# Changing a nanobody against the ribonuclease P protein of Salibacterium

The target, the ribonuclease P protein component from Salibacterium: MKKAYRIKKNHEFSRIFEKGRSSANRQFVIYVMDNSRNDYYRTGLTVSRKMGNAVTRNRIKRLLREVLRDIDSQIEVGRDYIIIARKPVADMDYAQIKKSLKHVMNVAGVLRKRDNHK

The starting nanobody: QVQLVESGGGLVQAGGSLRLSCAASGITSSILRLGWYRQAPGKERELVAGIPIDVDITYYADSVKGRFTISRDNAKNTVYLQMNSLKPEDTAVYYCAALEYYGTLREYWGQGTQVTVSS

Computed backbone of the complex, before any changes:
């Protein structure tokens, strides 16, 4: 799939925090910034410092990347996203994370309405 | 309930410095970020700087990058804005703000503190 569409640099995170709009649920905060010049999307993943130690936070980041791969076709392009996992995510499995991440992305209005597309 | 009280505003000559403080009470795990905004006469309120609670990334408006620094003292529940190399165009009322998620997103604002930069 895509291998270079992750936000890595602090100044890119800072730009999205500055210019983006935020949405949230109990498990996630998402920031969305328009980048309509691109026909792809980018994501930055972070986890709350309250989540736990580095091992726990890295495990959750890995699960989130797998969920994003799973729902990739449903995510609006031309956007930059920051996804912050909040403390309750530490106790969640893949299915629970996927459901909640899709929920917050739907609240943010960034899911394509083609649920029957496989 | 989140309450925010700003202090440290005043009159300063161009090129000078000021340090704003925001004493925050009622901060809970529901707070997502703290920040500073400003509103000059006849202009819309604009973001100056922000600090998300859960991550180690600060952010700034382009017009203040390199001159202003936001910081937080968790022990005192206080957010600071160090403003250096002030310009007349920095003249505005400066507001401390908090973003909370508790069933919905809510914004809390302080009363504001006036900063006036004379040429």
């Amino acid at each position: 799939m895509k291998k270079a569409y992750r936000i890595k640099k602090n100044h890119e995170f800072s730009r999205i925090f500055e210019k983006g709009r935020s949405s949230a649920n109990r498990q996630f905060v998402i920031y969305v910034m328009d980048n309509s010049r691109n026909d792809y999307y980018r994501t930055g993943l972070t986890v709350s410092r309250k989540m736990g130690n580095a091992v726990t936070r890295n495990r959750i980041k890995r699960l989130l990347r797998e969920v994003l791969r799973d729902i990739d076709s449903q995510i609006e392009v031309g956007r930059d996203y920051i996804i912050i996992a909040r403390k309750p995510v530490a106790d969640m499995d893949y299915a629970q994370i996927k459901k909640s991440l899709k929920h917050v992305m739907n609240v943010a209005g960034v899911l394509r309405k083609r649920d029957n597309h496989k | 309930q989140v309450q925010l009280v700003e202090s440290g505003g005043g009159l300063v000559q161009a090129g000078g410095s000021l340090r704003l403080s925001c004493a925050a009470s009622g901060i809970t795990s529901s707070i997502l970020r703290l920040g500073w905004y400003r509103q000059a006469p006849g202009k819309e309120r604009e973001l100056v700087a922000g600090i998300p609670i859960d991550v180690d990334i600060t952010y700034y408006a382009d017009s203040v990058k390199g001159r202003f620094t936001i910081s937080r003292d968790n022990a005192k529940n206080t957010v600071y804005l160090q403003m250096n190399s002030l310009k007349p165009e920095d003249t505005a009322v400066y507001y401390c703000a908090a973003l909370e998620y508790y069933g919905t997103l809510r914004e809390y604002w302080g009363q504001g503190t006036q900063v006036t930069v004379s040429s």

The site spanned a target helix bearing Phe13, Ser14, Phe17 and Glu18, neighboring strands bearing Ala24 and Val29, and loops bearing Arg26 and Arg49. The nanobody's CDR2 lay across the helix and reached Arg49, while CDR1 met Val29 and CDR3 met the stretch around Ala24.

All structures and effects on binding described here were computed, and none was measured at the bench. Numbering is sequential along each chain. Every change was made in the nanobody, and each mutant was compared with the working design, the best up to that point.

## 1. Position 59

The first mutant had proline in place of Tyr59, a CDR2 residue lying against the target's Ser14, Phe17 and Glu18. The change was predicted to stabilize the complex and was carried forward.

Proline kept Ser14 and Phe17 but lost Glu18. The nanobody's Arg33 gained a hydrogen bond to the Phe17 backbone, while its Ile53 and Thr58 lost backbone hydrogen bonds to the target. This exchange offered no clear explanation for the gain.

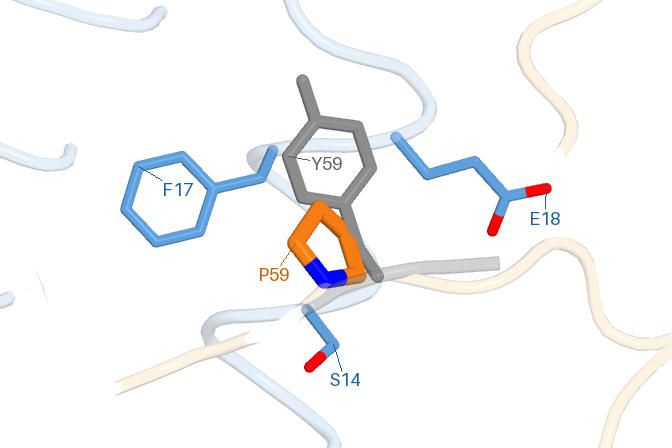
Proline in place of Tyr59 beside Ser14, Phe17 and Glu18, with the old side chain gray, the new one orange and target residues blue. Throughout, dashed lines are the polar contacts of just the one model drawn; the text follows the consensus of the predictions, so the two can differ.

## 2. Positions 56 and 105

Asparagine went in place of Asp56, which formed a salt bridge from CDR2 to the target's Arg49, and tyrosine in place of Leu105, which rested on the target's Ser23 and Ala24 from CDR3. The pair was predicted to destabilize the complex severely.

No reliable binding mode emerged. Either the lost charge or the bulkier ring could have been responsible.

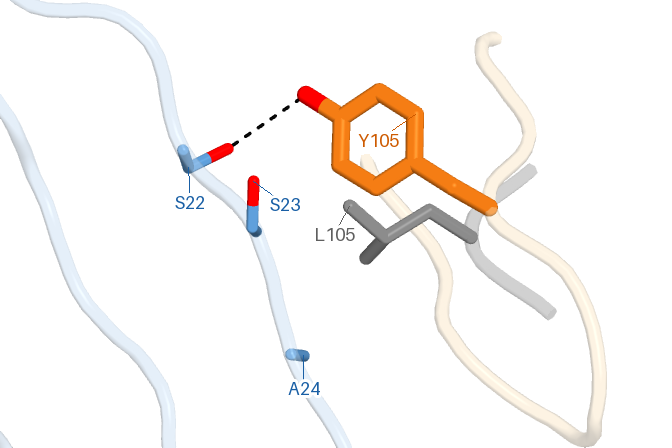
Tyrosine in place of Leu105, with the target's Ser22, Ser23 and Ala24.

## 3. Positions 30 and 52

This mutant had asparagine in place of Ser30, a CDR1 residue without a steady target contact, and isoleucine in place of Pro52, which touched the target's Phe17 from CDR2. A more stable complex was predicted, and both changes were kept.

Asn30 stayed clear of the target, and Ile52 still met Phe17. The nanobody's Asp54 gained a backbone-to-backbone hydrogen bond with Arg49 and a salt bridge with Arg86, giving up its Ser48 hydrogen bond and a Lys50 contact; the Arg33 hydrogen bond also went. Replacing proline may have let CDR2 settle differently, though neither change was tested alone.

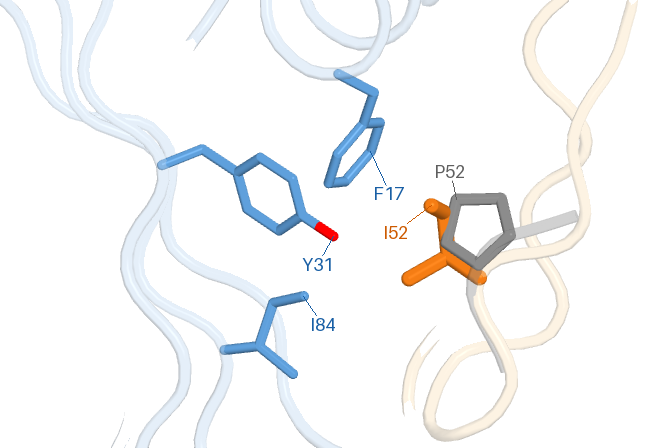
Isoleucine in place of Pro52, with the target's Phe17, Tyr31 and Ile84.

## 4. Positions 57 and 102

Next came phenylalanine in place of Ile57, whose partner was the target's Phe17, and arginine in place of Tyr102, a CDR3 residue with no lasting contact. Together they were predicted to stabilize the complex, and both entered the working design.

Phe57 spread over Asn10, Phe13, Ser14 and Phe17 of the target helix, while Arg102 found no regular partner. A broad ring against the helix's own aromatics was the likelier source of the gain, although the pairing left that unproven.

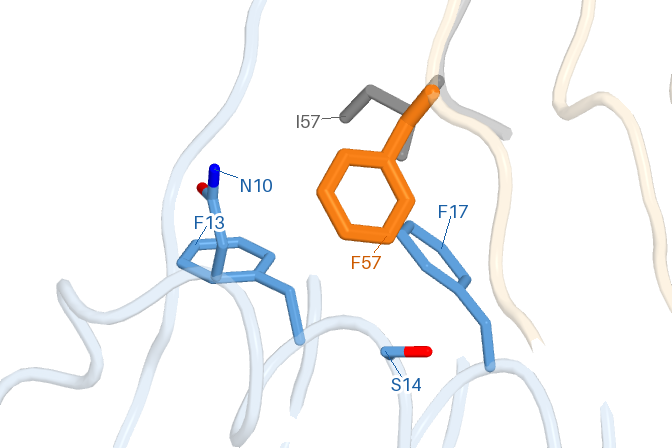
Phenylalanine in place of Ile57, with the target's Asn10, Phe13, Ser14 and Phe17.

## 5. Positions 32 and 101

Threonine was put in place of Leu32, the CDR1 contact with the target's Val29, and aspartate in place of Tyr101, which covered the target's Ala24, Asn25 and Arg26 from CDR3. The predicted result was a large destabilization.

The nanobody could no longer be placed with confidence. Both changes swapped a sizable packing group for a small polar one, so either might have undermined this side of the interface.

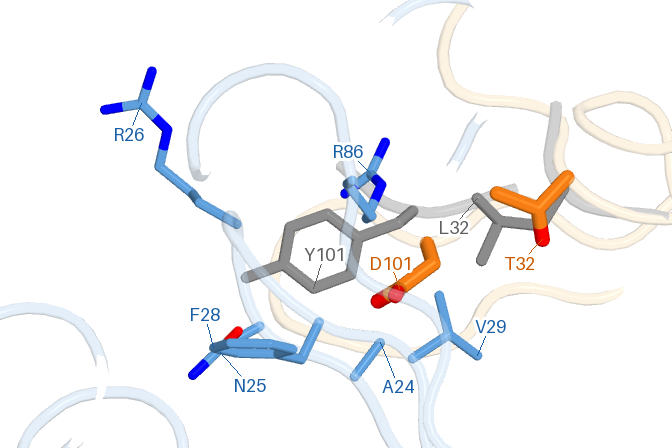
Aspartate in place of Tyr101 and threonine in place of Leu32, laid onto the earlier pose near the target's Ala24, Asn25, Arg26 and Val29.

## 6. Position 55

Here isoleucine stood in place of Val55, a CDR2 residue that only grazed the target's Thr46, Val47, Ser48, Arg49 and Ile84. This was predicted to stabilize the complex and was retained.

Ile55 made firm contact with the target's Phe17, Thr46 and Ile84. Its extra carbon probably filled a largely nonpolar hollow that valine had left partly empty.

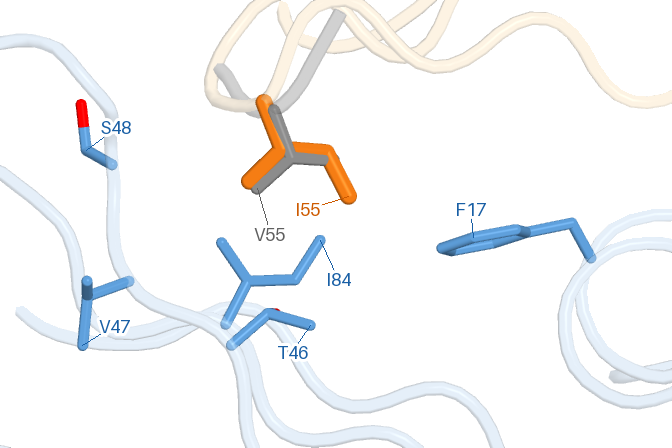
Isoleucine in place of Val55, with the target's Phe17, Thr46, Val47, Ser48 and Ile84.

## 7. Positions 52 and 56

The mutant combined arginine in place of Ile52, which leaned on the target's Phe17, with glycine in place of Asp56, by then simply resting against the target's Arg49. Prediction gave a heavily destabilized complex.

Its orientation was left undetermined. A long, charged arginine may have fitted poorly beside Phe17, and glycine both removed the Arg49 partner and could have loosened the loop.

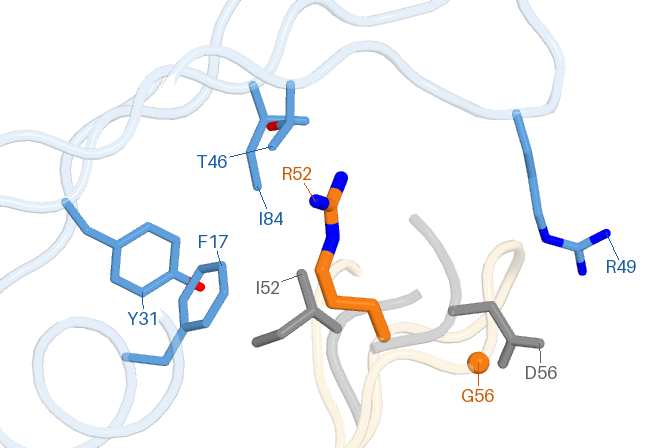
Arginine in place of Ile52 and glycine in place of Asp56, laid onto the earlier pose near the target's Phe17, Tyr31 and Arg49.

## 8. Positions 32 and 59

Isoleucine in place of Leu32, next to the target's Val29, was paired with threonine in place of Pro59, next to the target's Ser14 and Phe17. Predicted stability was essentially unchanged, and the working design stood.

Ile32 kept Val29. Thr59 kept both neighbors and hydrogen-bonded to the side chain and backbone of Ser14, and the nanobody's Arg33 regained its bond to Phe17. The new bonds brought no net gain, perhaps because they only replaced bonds to water.

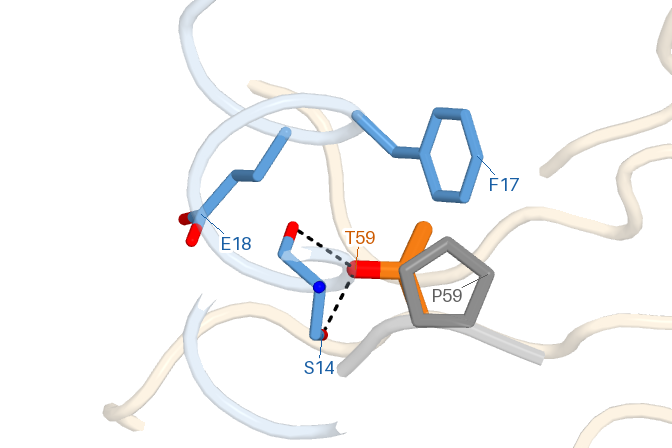
Threonine in place of Pro59, with the target's Ser14, Phe17 and Glu18.

## 9. Positions 32 and 99

Phenylalanine went in place of both Leu32, against the target's Val29, and Leu99, a CDR3 residue brushing the target's Ser22 and Tyr31. The pair was predicted to leave stability about where it was, and neither change was adopted.

Phe32 reached Ser22 and Ala24 as well as Val29, but Phe99 had no consistent contact, and the nanobody's Leu105 lost its hold on Ser22, Ser23 and Ala24. Despite added contacts from its Arg33 and Asp54, gains and losses seemed to cancel.

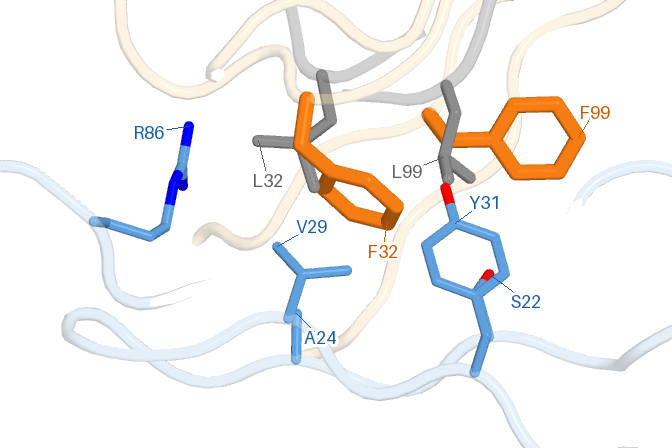
Phenylalanine in place of Leu32 and Leu99, with the target's Ser22, Ala24, Val29, Tyr31 and Arg86.

## 10. Positions 57 and 107

This mutant carried valine in place of Phe57, the ring spanning the target helix, and phenylalanine in place of Glu107, a CDR3 residue without a steady partner. These were predicted to destabilize the complex.

Val57 touched only Phe17, Phe107 remained unengaged, and the nanobody's Pro59 lost Ser14. New hydrogen bonds from its Arg33 and Asp54 did not compensate. Reduced coverage of the helix was the most plausible cause.

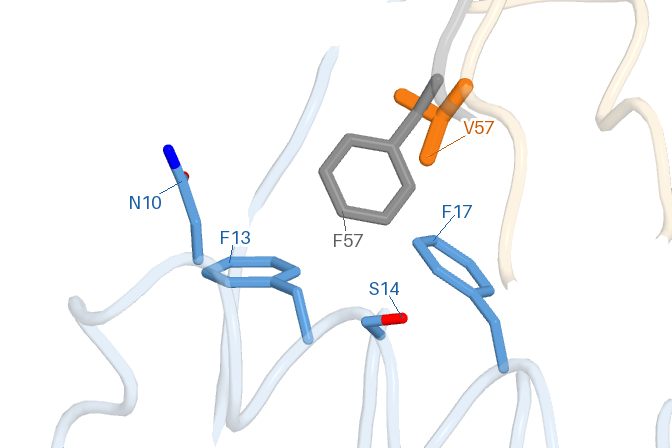
Valine in place of Phe57, with the target's Asn10, Phe13, Ser14 and Phe17.

## 11. Position 55

Glutamate was tried in place of Ile55, which sat among the target's Phe17, Thr46 and Ile84. On its own it was predicted to destabilize the complex drastically.

No dependable arrangement of the two proteins remained. Burying a carboxylate among mostly nonpolar neighbors was probably too costly, even with the target's Arg49 nearby.

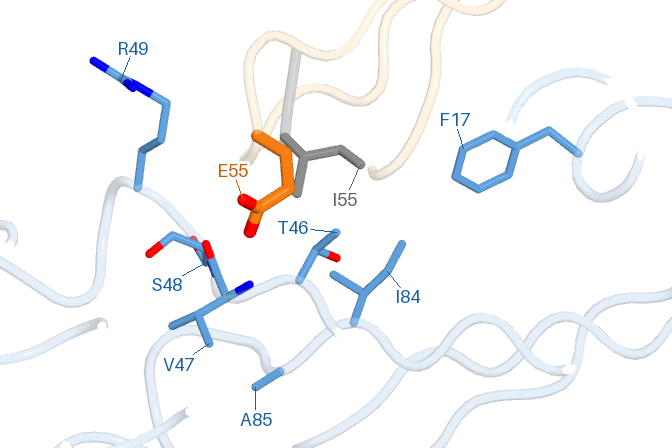
Glutamate in place of Ile55, with target residues including Phe17, Thr46, Arg49 and Ile84.

## 12. Position 32

The sole change was aspartate in place of Leu32, the partner of the target's Val29. A much less stable complex was predicted.

Asp32 only skimmed Val29 and Tyr31. Since isoleucine and phenylalanine had been tolerated in paired mutants, the position appeared to need nonpolar character more than one exact shape.

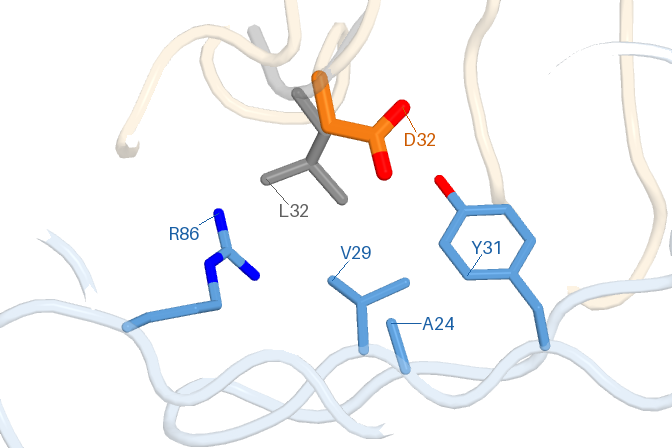
Aspartate in place of Leu32, with the target's Ala24, Val29, Tyr31 and Arg86.

## 13. Positions 52 and 56

Tyrosine in place of Ile52, beside the target's Phe17, came with glutamine in place of Asp56, beside the target's Arg49. The two were predicted to destabilize the complex sharply.

The docking became uncertain. Tyrosine may have crowded Phe17, or the lost negative charge may have mattered. Every mutant lacking Asp56 had fared badly, but each carried a second change.

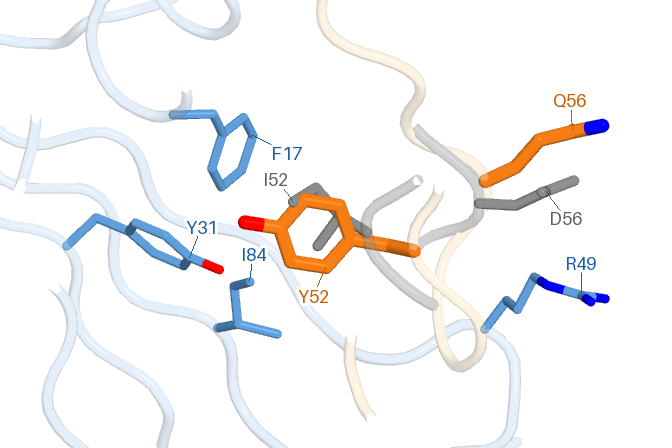
Tyrosine in place of Ile52 and glutamine in place of Asp56, laid onto the earlier pose near the target's Phe17, Tyr31, Arg49 and Ile84.

## 14. Position 54

This mutant had tyrosine in place of Asp54, which touched the target's Ser48, bonded backbone to backbone with Arg49 and formed a salt bridge with Arg86. The predicted destabilization was large.

Tyr54 kept only the backbone bond, which needs no particular side chain. That pointed to the small acidic group, suited to Arg86 and Ser48, as the valuable part.

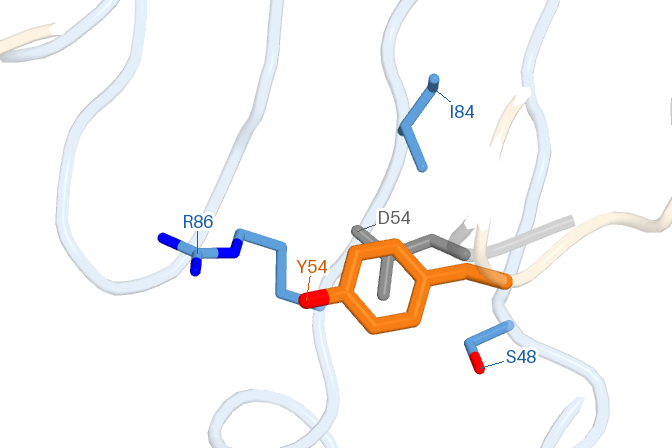
Tyrosine in place of Asp54, with the target's Ser48, Ile84 and Arg86.

## 15. Position 52

Valine went in place of Ile52, against the target's Phe17. Removing this one carbon was predicted to destabilize the complex.

Val52 still met Phe17, but the nanobody's Asp54 lost its salt bridge with Arg86. That bridge had first appeared alongside Ile52, suggesting that isoleucine helped position the loop.

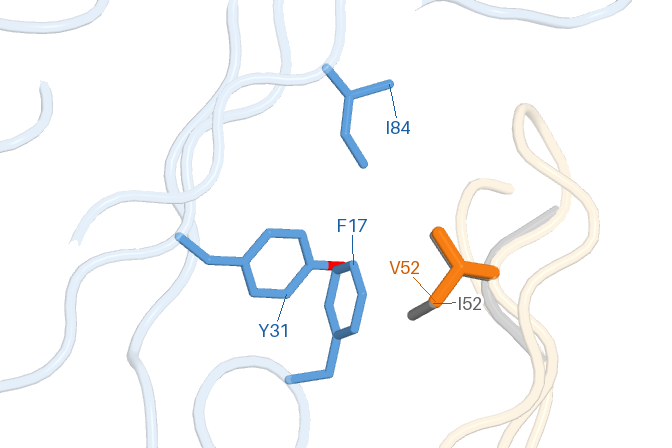
Valine in place of Ile52, with the target's Phe17, Tyr31 and Ile84.

## 16. Positions 33 and 99

Valine in place of Arg33, a CDR1 residue lightly touching the target's Phe17, Ser22 and Tyr31, accompanied aspartate in place of Leu99, marginally in contact with the latter two. The complex was predicted to be strongly destabilized.

Val33 grazed only Tyr31, and Asp99 only Ser22. The nanobody's Asp56 lost Arg49, while its Asp54 gained a backbone hydrogen bond to Ser48. Such small shifts did not account for the size of the effect; the original residues may have supported the nanobody's loops.

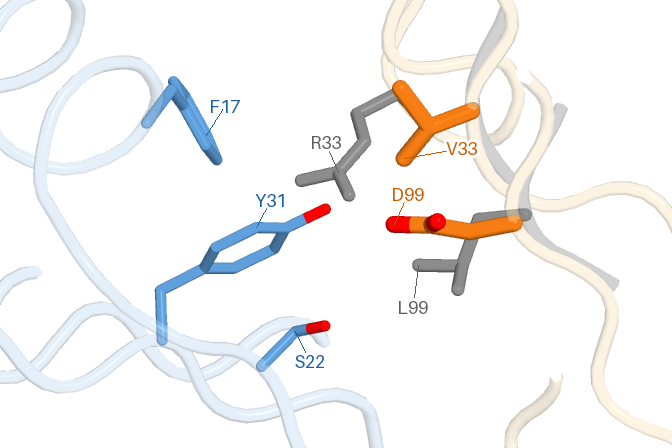
Valine in place of Arg33 and aspartate in place of Leu99, with the target's Phe17, Ser22 and Tyr31.

## 17. Positions 55 and 101

Leucine stood in place of Ile55, amid the target's Phe17, Thr46 and Ile84, and methionine in place of Tyr101, over the target's Ala24, Asn25 and Arg26. Lower stability was predicted for the complex.

Leu55 kept the same neighbors and the nanobody's Asp54 gained a hydrogen bond to Ser48, but Met101 lost Arg26. Aromatic rings pair well with arginine, so that loss may have been the cost, though leucine's different branching could also have contributed.

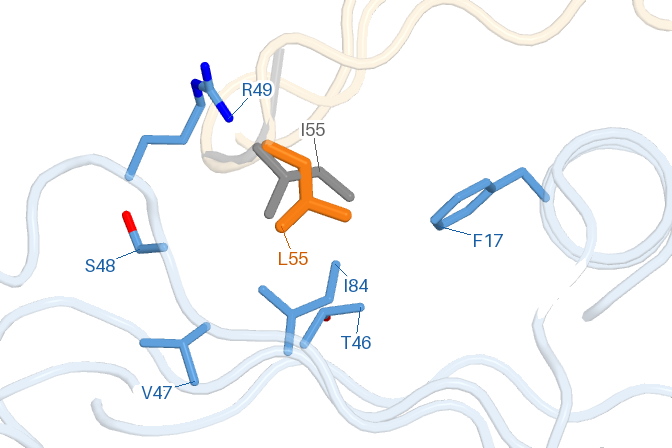
Leucine in place of Ile55, with target residues including Phe17, Thr46 and Ile84.

## 18. Position 57

Histidine was placed in the helix-facing position, in place of Phe57, which covered the target's Asn10, Phe13, Ser14 and Phe17. It was predicted to destabilize the complex greatly.

His57 kept Asn10 and Phe17 and hydrogen-bonded to Ser14, but lost Phe13. A smaller, polar ring apparently could not substitute for broad nonpolar contact, even with a hydrogen bond added.

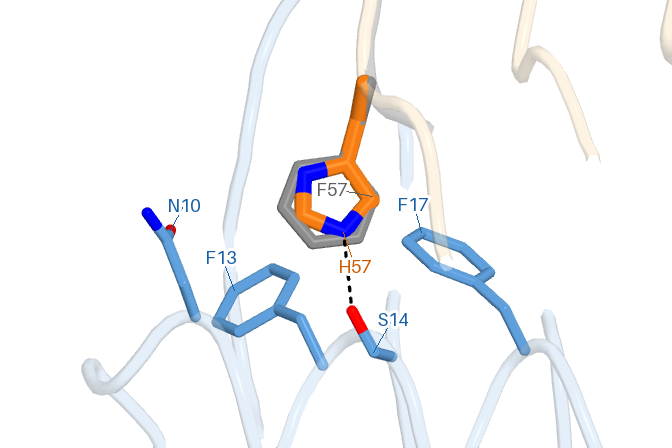
Histidine in place of Phe57, with the target's Asn10, Phe13, Ser14 and Phe17.

## 19. Position 59

Tyrosine returned in place of Pro59, which lay against the target's Ser14 and Phe17. The reversal was predicted to stabilize the complex and was kept.

Tyr59 recovered Glu18 while holding the other two. The opposite change had also been favored in the first mutant, so reach alone was not the explanation. The preference may have shifted with the intervening changes at positions 52, 55 and 57.

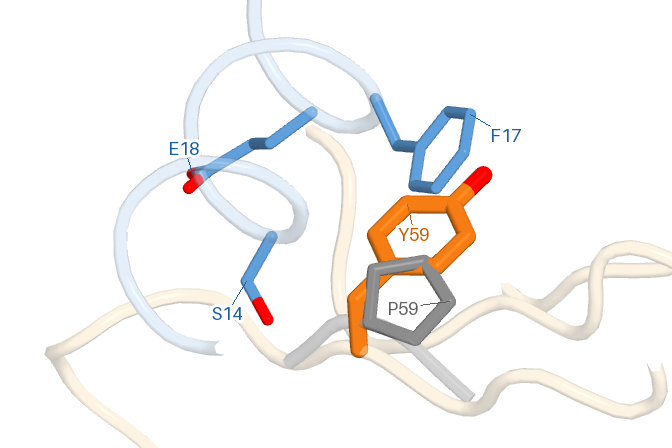
Tyrosine in place of Pro59, with the target's Ser14, Phe17 and Glu18.

## The resulting design

That mutant was the best overall: QVQLVESGGGLVQAGGSLRLSCAASGITSNILRLGWYRQAPGKERELVAGIIIDIDFTYYADSVKGRFTISRDNAKNTVYLQMNSLKPEDTAVYYCAALEYRGTLREYWGQGTQVTVSS

It differed from the start by Asn30, Ile52, Ile55, Phe57 and Arg102. It was predicted to form a far more stable complex, with a confidently modelled interface.

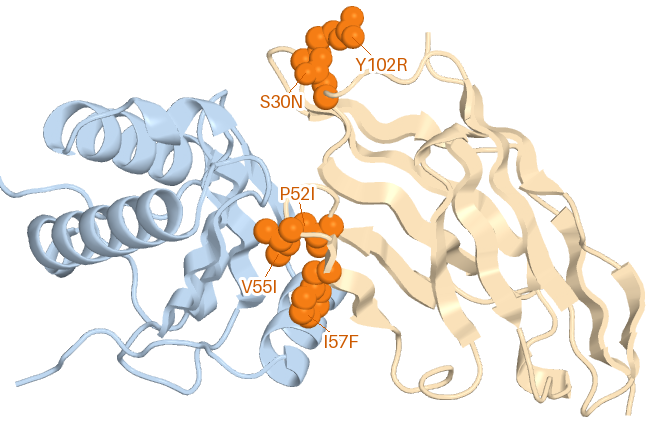
The whole final complex, target pale blue and nanobody pale orange, with side chains that differ from the start as orange spheres.

## What this target wants from a binder

The predictions favored a nonpolar CDR2 cluster around the target's Phe17: isoleucine at 52, isoleucine at 55 reaching toward Thr46, and phenylalanine at 57 extending to Phe13. Tyrosine at 59 was preferred once that cluster was present. Beside it, they favored aspartate at 54, facing the target's Arg86.

Across the site, they favored a nonpolar residue at 32 against the target's Val29. Paired mutants gave weaker grounds for keeping the nanobody's Asp56, Tyr101, Leu105, Arg33 and Leu99, and nothing established a role for its Asn30 or Arg102.

The changes to avoid, by these predictions, were acids at 32 or 55, smaller side chains at 52 or 57, and a bulky neutral ring at 54. Although the target is rich in basic residues, acids were disfavored at these nonpolar contacts, and added hydrogen bonds did not make up for lost packing.